# Mutations in a minibinder against a putative HAD superfamily hydrolase

The target was a putative hydrolase of the HAD superfamily from Thermodesulfobacteriota.

Target sequence: MIDALIFDLDNTVYPASASLFPLIDARINRYMMEHAGIPEDQVDHLRRSYWKEYGLTMVGLTLHHGVDPEEYLEYVHDVNVMDVLQPCPELAISLAALPGTKVILTNGSLGHAHRVLEALGIRDVFTEIFDVRLASYRPKPYPEPYREVLKRLGYAGSRCIMVEDMALNLKTAKDFGMSTVLIGPGNGETYVDVRIDEVATFPAAYEQILQLLE

Starting minibinder sequence: MTLDEFIESTNTEDREKMRAKVFQINLNTEMILSTSDKKVKAKATRFKNAAIKKLIERIERILQ

Backbone model:
């Protein structure tokens, strides 16, 4: 019935309250000011605008400021995740007990994903990590990364569950026929099959998905 | 040998750097083709040309 579980990384396999993203935020702001020449008073506006328009600030920086995406990724993910993340062995056990192939699909970088998963102690749960390079820097919610992950896994979308904290990324997953689990608050989106507060309760969401597919 | 084949044949660092430049080139090309705003088009053209120059410089360094 379900062959693959596709997890987002940031704010999904760890909660937003862990405060990892504020470390990355600071690096993004600094990069924008010091390397892209963006005045400090424009940084927040451009970040929101580019995120809204392109799904990822990096795409807007590349297009409108000539930013090299590899230089950007290296800089912004140069943070010590161990300062804010703790091992989560109960999560490792609960996810490993679920059937199916477990993979990461992130708009971040592979190196960042490795560091996060190692810090949480859940690296061995995931057989592959697909980063933003998978679809040549085209991020979720563009269709390319979804198409590529399904191609690499060899499964139809209807045999996959996507777990995400961003509802728009689940909208595209639904277009590919995936079952969808939202982590965090939702707004009643029709393309979200199950909503949970945190990844620790995903095994229950998994069982709900199986019942819906019966 | 195609550019894609050449890029895939290189070490991880060079491959990632060249893929980033190809992405910049493609993204700016899409903007150039889709916009009617002269200032937007001129800026996208400058960024595209800069990325092409950097890509060629890296290829030449690898082939030395």
């Amino acid at each position: 019935m379900i062959d693959a579980l596709i997890f987002d990384l940031d704010n999904t396999v760890y909660p937003a309250s862990a405060s990892l993203f504020p470390l990355i935020d600071a690096r993004i702001n600094r990069y924008m000011m010091e390397h892209a020449g963006i005045p400090e008073d424009q940084v927040d506006h451009l970040r929101r605008s580019y995120w809204k328009e392109y799904g990822l600030t990096m795409v807007g920086l590349t297009l409108h400021h000539g930013v090299d995406p590899e230089e950007y990724l290296e800089y912004v993910h140069d943070v010590n995740v161990m300062d804010v993340l703790q091992p989560c062995p109960e999560l490792a056990i609960s996810l490993a007990a679920l059937p199916g192939t477990k993979v990461i699909l992130t708009n971040g970088s592979l190196g960042h994903a490795h560091r996060v998963l190692e810090a949480l102690g859940i690296r061995d749960v995931f057989t592959e990590i697909f980063d933003v390079r998978l679809a040549s820097y085209r991020p979720k919610p563009y269709p390319e990364p979804y198409r590529e992950v399904l191609k690499r896994l060899g499964y139809a979308g209807s045999r996959c569950i996507m777990v995400e904290d961003m509802a728009l990324n689940l909208k595209t997953a639904k277009d590919f026929g995936m079952s969808t689990v939202l982590i965090g608050p939702g707004n009643g989106e029709t393309y979200v099959d199950v909503r949970i507060d945190e990844v620790a309760t995903f095994p229950a969401a998994y069982e709900q998905i199986l019942q819906l597919l019966e | 040998m195609t550019l894609d084949e050449f890029i895939e044949s290189t070490n991880t660092e060079d491959r990632e750097k060249m893929r980033a430049k190809v992405f910049q080139i493609n993204l700016n090309t899409e903007m150039i083709l889709s916009t009617s705003d002269k200032k937007v088009k001129a800026k996208a053209t400058r960024f595209k040309n800069a990325a092409i120059k950097k890509l060629i410089e890296r290829i030449e360094r690898i082939l030395q």

All structures, and all judgments of whether a mutation strengthened, weakened or preserved binding, were computed rather than measured.

## Trial 1: N28Y

Per the model, N28Y probably boosted affinity for the target. In the binder's second helix, N28 had only grazed target T62 and L63. Tyrosine packed against both and formed a hydrogen bond to the T62 backbone, suggesting that its longer, aromatic side chain filled a gap. This apparently outweighed the loss of hydrogen bonds from binder E16 and Q24 to target Y137 and G66, and of packing between binder F47 and target H64. The variant became the current lead.

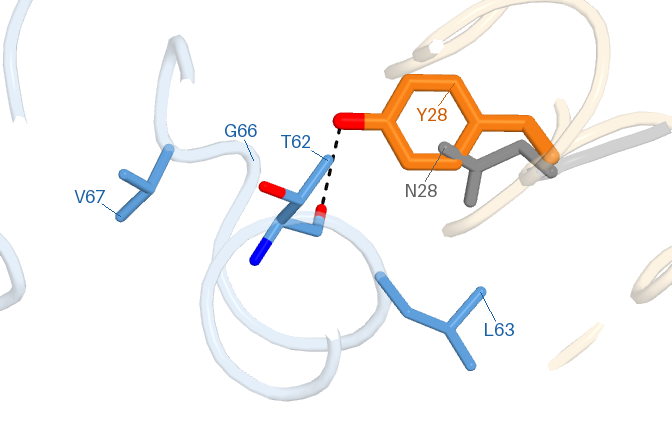
N28Y beside target T62, L63, G66 and V67, with the old side chain in gray, the new one in orange and target residues in blue. Here and below, any dashes link polar atoms that lie close in one sampled model; only those that persist from model to model count as bonds in the text.

## Trial 2: F47L

Under F47L, predicted binding to the target was worse. F47, in the binder's third helix, had rested on target H65 and G66, whereas leucine reached only G66. A flat ring probably covered this surface better than a smaller, branched side chain. F47 was retained.

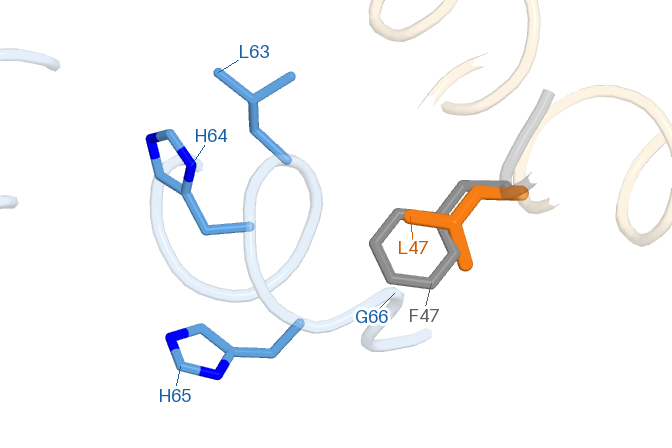
F47L beside target L63, H64, H65 and G66.

## Trial 3: F47H

F47H was tried next; binding dropped, per the model. Histidine packed on target H65 and G66 just as phenylalanine had, so the contacts did not explain the decline. Its smaller, more polar ring may have gained less from burial. The current lead was unchanged.

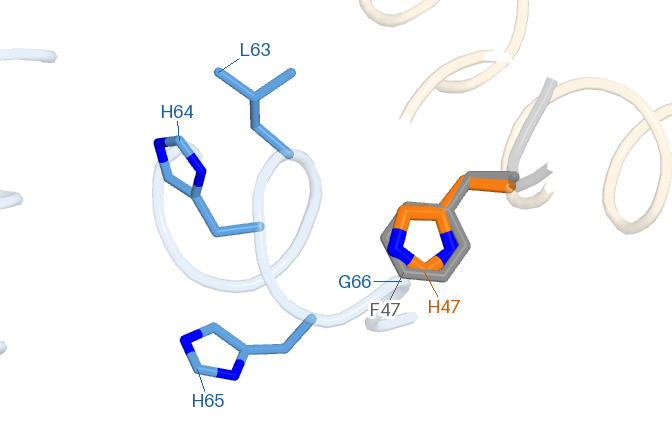
F47H with target residues L63 through G66.

## Trial 4: R19P and K21R

According to the model, R19P and K21R together probably lowered affinity. Both lay in the binder's second helix. Position 19 made only marginal contact with target Y137 before and after, and R21 preserved the salt bridge from K21 to target D68. Nearby, binder E16 lost its packing and salt bridge with target R133, and contact with target E70 passed from binder A20 to K17. Proline lacks the amide hydrogen needed for helical hydrogen bonding and may have distorted this segment, but the mutations were not tested separately. Neither was kept.

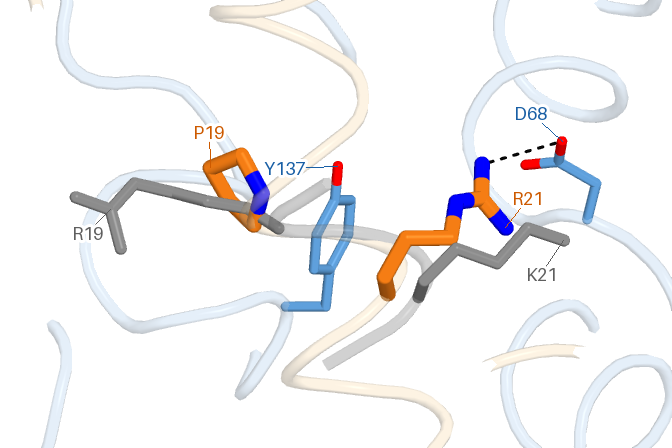
R19P and K21R with target D68 and Y137.

## Trial 5: Q24I

With Q24I, predicted binding was far worse. Q24, in the binder's second helix, had packed on target T62 and P69 while forming a hydrogen bond to the backbone of target V67. The variant could not be placed reliably on the target, so its contacts were unknown. Isoleucine cannot make that hydrogen bond, and its branching near the backbone may also have fitted poorly. Q24 stayed.

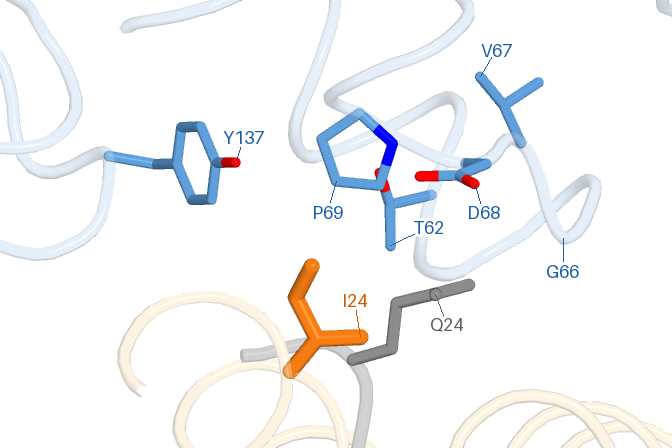
Q24I among target T62, G66, V67, D68, P69 and Y137.

## Trial 6: E16Q and Y28I

E16Q and Y28I were tried together; binding fell sharply, per the model. E16, in the binder's second helix, had formed a salt bridge with target R133 but sat close to the like charge of target E70. Q16 removed both charge interactions, still packed on R133, and bonded through its backbone to target Y137. I28 lost the tyrosine's hydrogen bond and scarcely reached target T62 and L63.

Elsewhere, binder Q24 regained its hydrogen bond to target G66 and binder F47 its packing on target H64. However, the links from binder Q24, L27 and K43 to target P69, V59 and H64, respectively, disappeared. Given the first trial, removal of Y28 was a plausible cause, although it was not isolated. The pair was discarded.

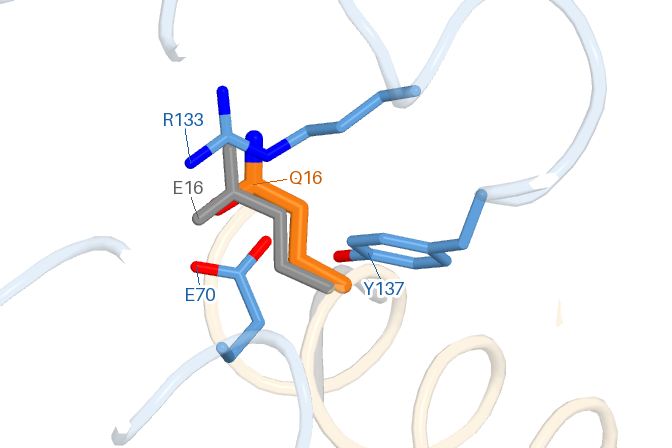
E16Q beside target E70, R133 and Y137.

## Trial 7: F47Q

Per the model, F47Q probably reduced affinity severely. Phenylalanine had covered target H65 and G66, but the glutamine variant yielded no trustworthy arrangement of the complex. Together with the leucine and histidine results, this suggested that the site favored a side chain that was both aromatic and nonpolar. Glutamine is neither, and F47 remained in the current lead.

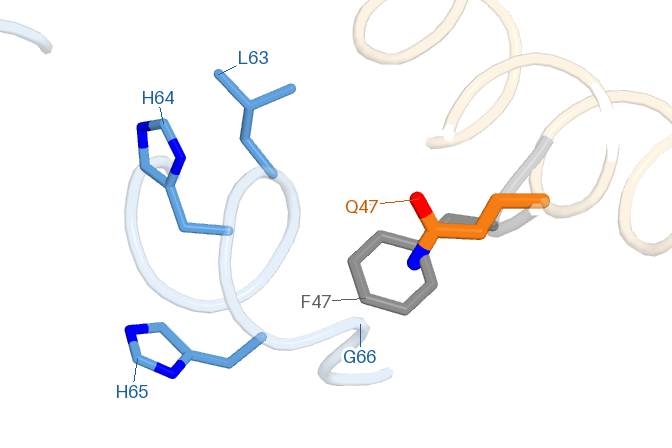
F47Q near target L63, H64, H65 and G66.

## Trial 8: F23L and F47H

Under F23L and F47H, modelled binding was much worse. F23, in the binder's second helix, had spanned target T62, P69 and Y137. Leucine kept Y137 and touched target S136 but lost T62 and P69. H47 packed on target G66 and formed a hydrogen bond to its backbone, but no longer lay against target H65. Binder L27 gained contact with Y137, while binder E16 moved out of range of target E70 and R133.

F47H alone had caused a milder predicted decline, so shrinking residue 23 probably added to the cost. Neither mutation was carried forward.

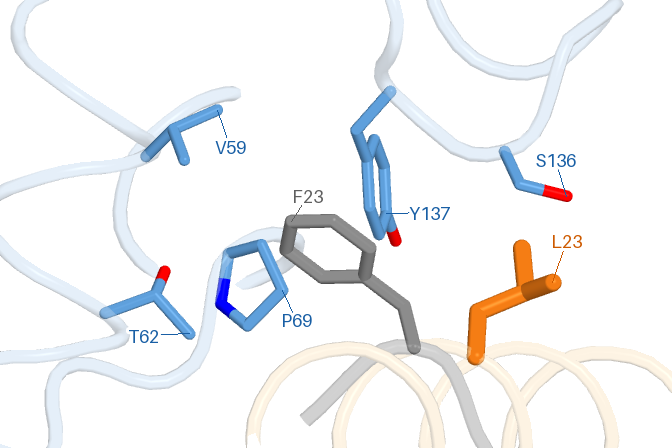
F23L among target V59, T62, P69, S136 and Y137.

## Trial 9: M31R and N49K

M31R and N49K were tried as a pair; binding rose, per the model. In the binder's second helix, R31 packed on target L63 as methionine had, something the hydrocarbon portion of arginine permits. Position 49, in the third helix, had no persistent contact with the target as either residue. The contacts therefore did not account for the gain, and neither mutation could be credited alone. Both entered the current lead, joining N28Y.

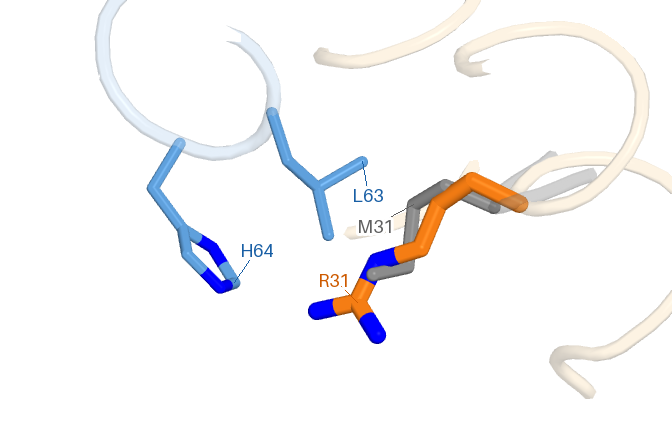
M31R beside target L63 and H64.

## Trial 10: E16N

The model indicated that E16N probably increased affinity. Asparagine gave up the salt bridge to target R133 but still packed against that residue. It also packed on target E70, and its backbone formed a hydrogen bond to target Y137. Removing a negative charge beside E70 was plausibly worth more than the salt bridge. The similar charge removal in trial 6 had come with Y28I, which may have masked any benefit. E16N was added to the current lead.

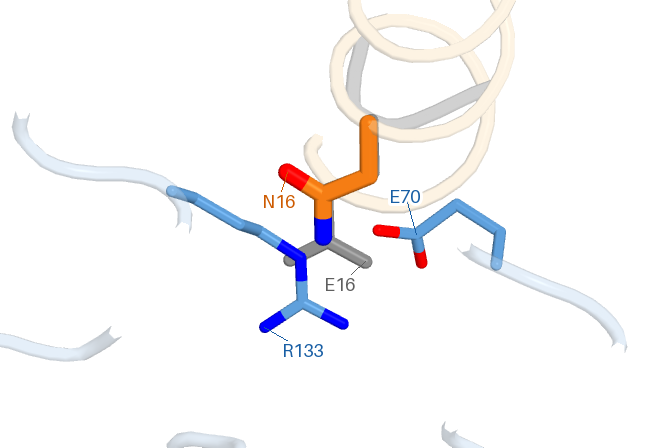
E16N with target E70 and R133.

## Trial 11: R31W

Under R31W, predicted binding was worse. Tryptophan kept the arginine's packing on target L63 and extended it to target H64, so lost contact did not explain the result. The rigid indole may have been harder to accommodate, or the positive charge may have been useful. R31 was retained.

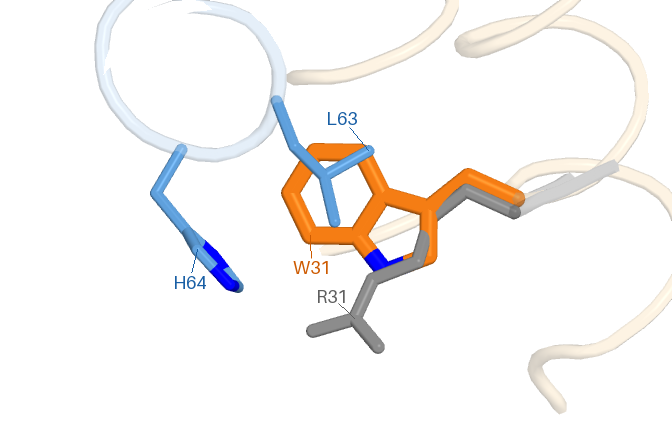
R31W next to target L63 and H64.

## Trial 12: N16Y

N16Y was tried; binding held about steady, per the model. Like asparagine, tyrosine packed on target E70 and R133 and made a main-chain hydrogen bond to target Y137. A salt bridge also appeared between binder E30 and target R138, without a clear net benefit. Position 16 seemed to have room for a large ring but no need of one. The current lead kept N16.

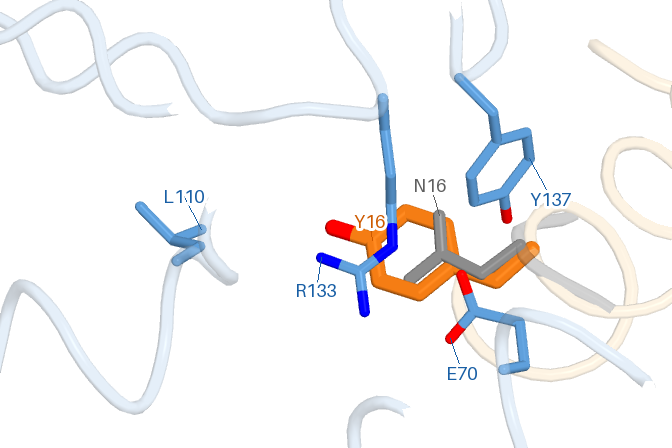
N16Y among target E70, L110, R133 and Y137.

## Trial 13: N16I

Per the model, N16I probably did not alter affinity appreciably. Isoleucine maintained the packing on target E70 and R133, although the hydrogen bond to target Y137 was absent. That bond thus appeared dispensable. The similar results for asparagine, tyrosine and isoleucine suggested that avoiding negative charge mattered more here than shape. N16 again stayed.

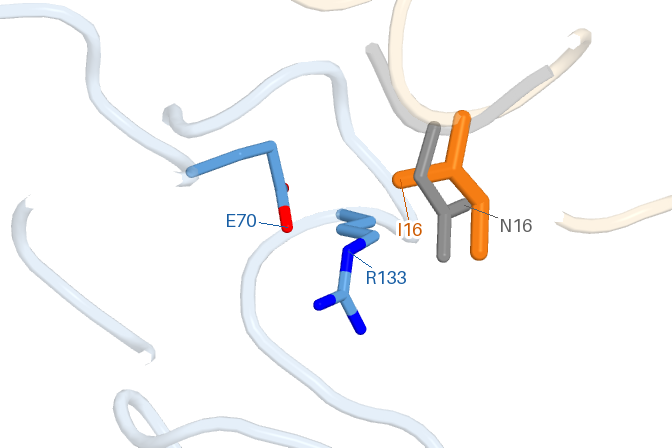
N16I beside target E70 and R133.

## Trial 14: A20Q

With A20Q, computed binding was far worse. A20, in the binder's second helix, had nestled against target P69, E70 and Y137. Glutamine still packed on P69 and Y137 and added hydrogen bonds to target D68 and the E70 backbone. However, binder F23 and Q24 both lost contact with target T62, and Q24 lost its hydrogen bond to target V67. The longer side chain probably pushed the helix out of position, at a cost that its own new bonds could not repay. A20 was retained.

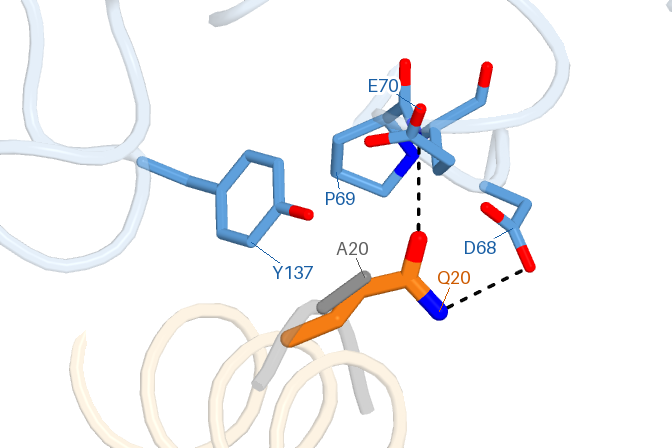
A20Q among target D68, P69, E70 and Y137.

## Trial 15: N16F and A20V

N16F and A20V were tried together; binding dropped steeply, per the model. N16 had packed on target E70 and R133, and A20 on target P69, E70 and Y137, but no dependable binding mode emerged for the variant. Position 16 had tolerated tyrosine, a close relative of phenylalanine, whereas position 20 had not tolerated enlargement. Crowding by valine was therefore the likelier cause, though it was not tested alone. Both mutations were dropped.

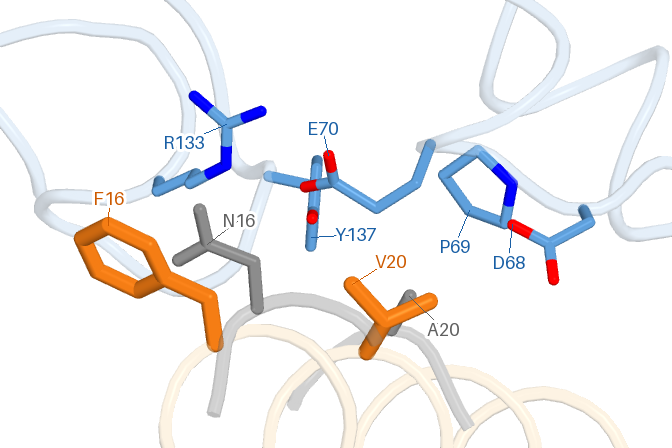
N16F and A20V with target D68, P69, E70, R133 and Y137.

## Trial 16: Q24N and K43Q

According to the model, Q24N with K43Q probably weakened affinity. N24 preserved the glutamine's packing on target T62 and P69 and its hydrogen bond to the target V67 backbone. In the binder's third helix, K43 had donated a hydrogen bond to the backbone of target H64, which the shorter, neutral Q43 only brushed. That loss offered the more evident explanation, but a poorer fit of N24 could not be excluded. The current lead was unchanged.

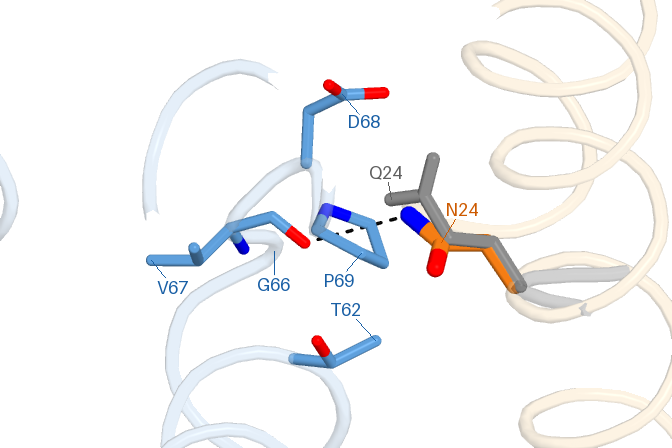
Q24N among target T62, G66, V67, D68 and P69.

## Trial 17: F23R and Y28Q

Under F23R and Y28Q, predicted binding was far worse. F23 had packed on target T62, P69 and Y137, while Y28 had covered target T62 and L63 and bonded to the T62 backbone. The model could not settle on a credible complex for the variant. Replacing both rings with flexible, polar side chains presumably removed important packing around T62, although their separate contributions were unresolved. Neither mutation was kept.

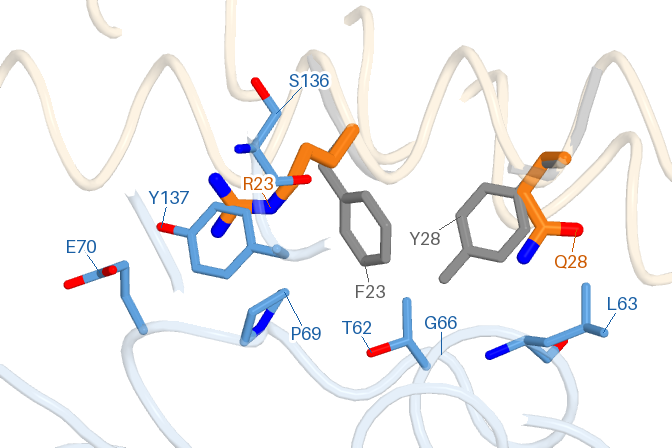
F23R and Y28Q, with the variant laid onto the earlier design's pose, near target T62, L63, G66, P69, E70, S136 and Y137.

## Final design

The best design was the one reached in trial 10, carrying E16N, N28Y, M31R and N49K. It was predicted to bind far better than the starting design, and its interface was modelled with confidence.

Final sequence: MTLDEFIESTNTEDRNKMRAKVFQINLYTERILSTSDKKVKAKATRFKKAAIKKLIERIERILQ

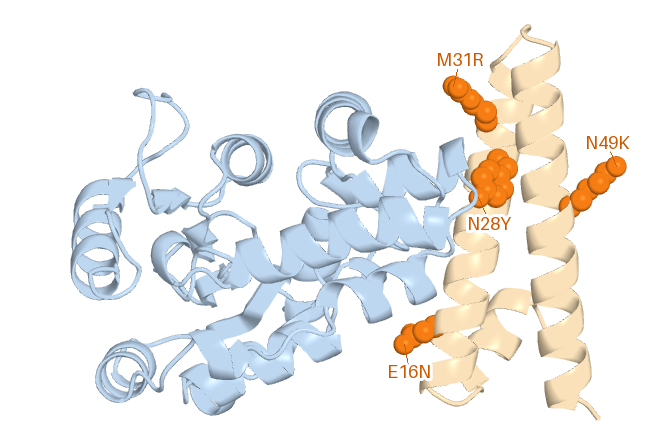
The final complex, with the target in pale blue, the binder in pale orange and side chains that differ from the start as orange spheres.

## What the predictions favored

The modelled interface ran along the binder's second helix, with support from the third, and engaged mainly target T62 through E70, together with R133 and Y137. The predictions favored aromatic side chains at three binder positions: F23 across target T62, P69 and Y137; Y28 on target T62 and L63; and F47 over target H64, H65 and G66. The evidence was most direct for positions 28 and 47, since position 23 was changed only in pairs.

Close to target P69, the predictions favored a small alanine at binder position 20 and a glutamine at 24 able to bond to the target V67 backbone. Binder position 16 accepted varied neutral residues beside target E70. The best design also retained binder K21 paired with target D68, L27 packed on target T62 and L63, and K43 bonded to the target H64 backbone, although none was tested alone. Binder R31 and K49 were favored as a pair.

The predictions argued against negative charge at binder position 16, added bulk at 20, isoleucine at 24, tryptophan at 31, smaller or polar replacements for the aromatic residues, and, more tentatively, proline at 19. Overall, they favored preserving the close fit of the second helix over adding contacts that disturbed it.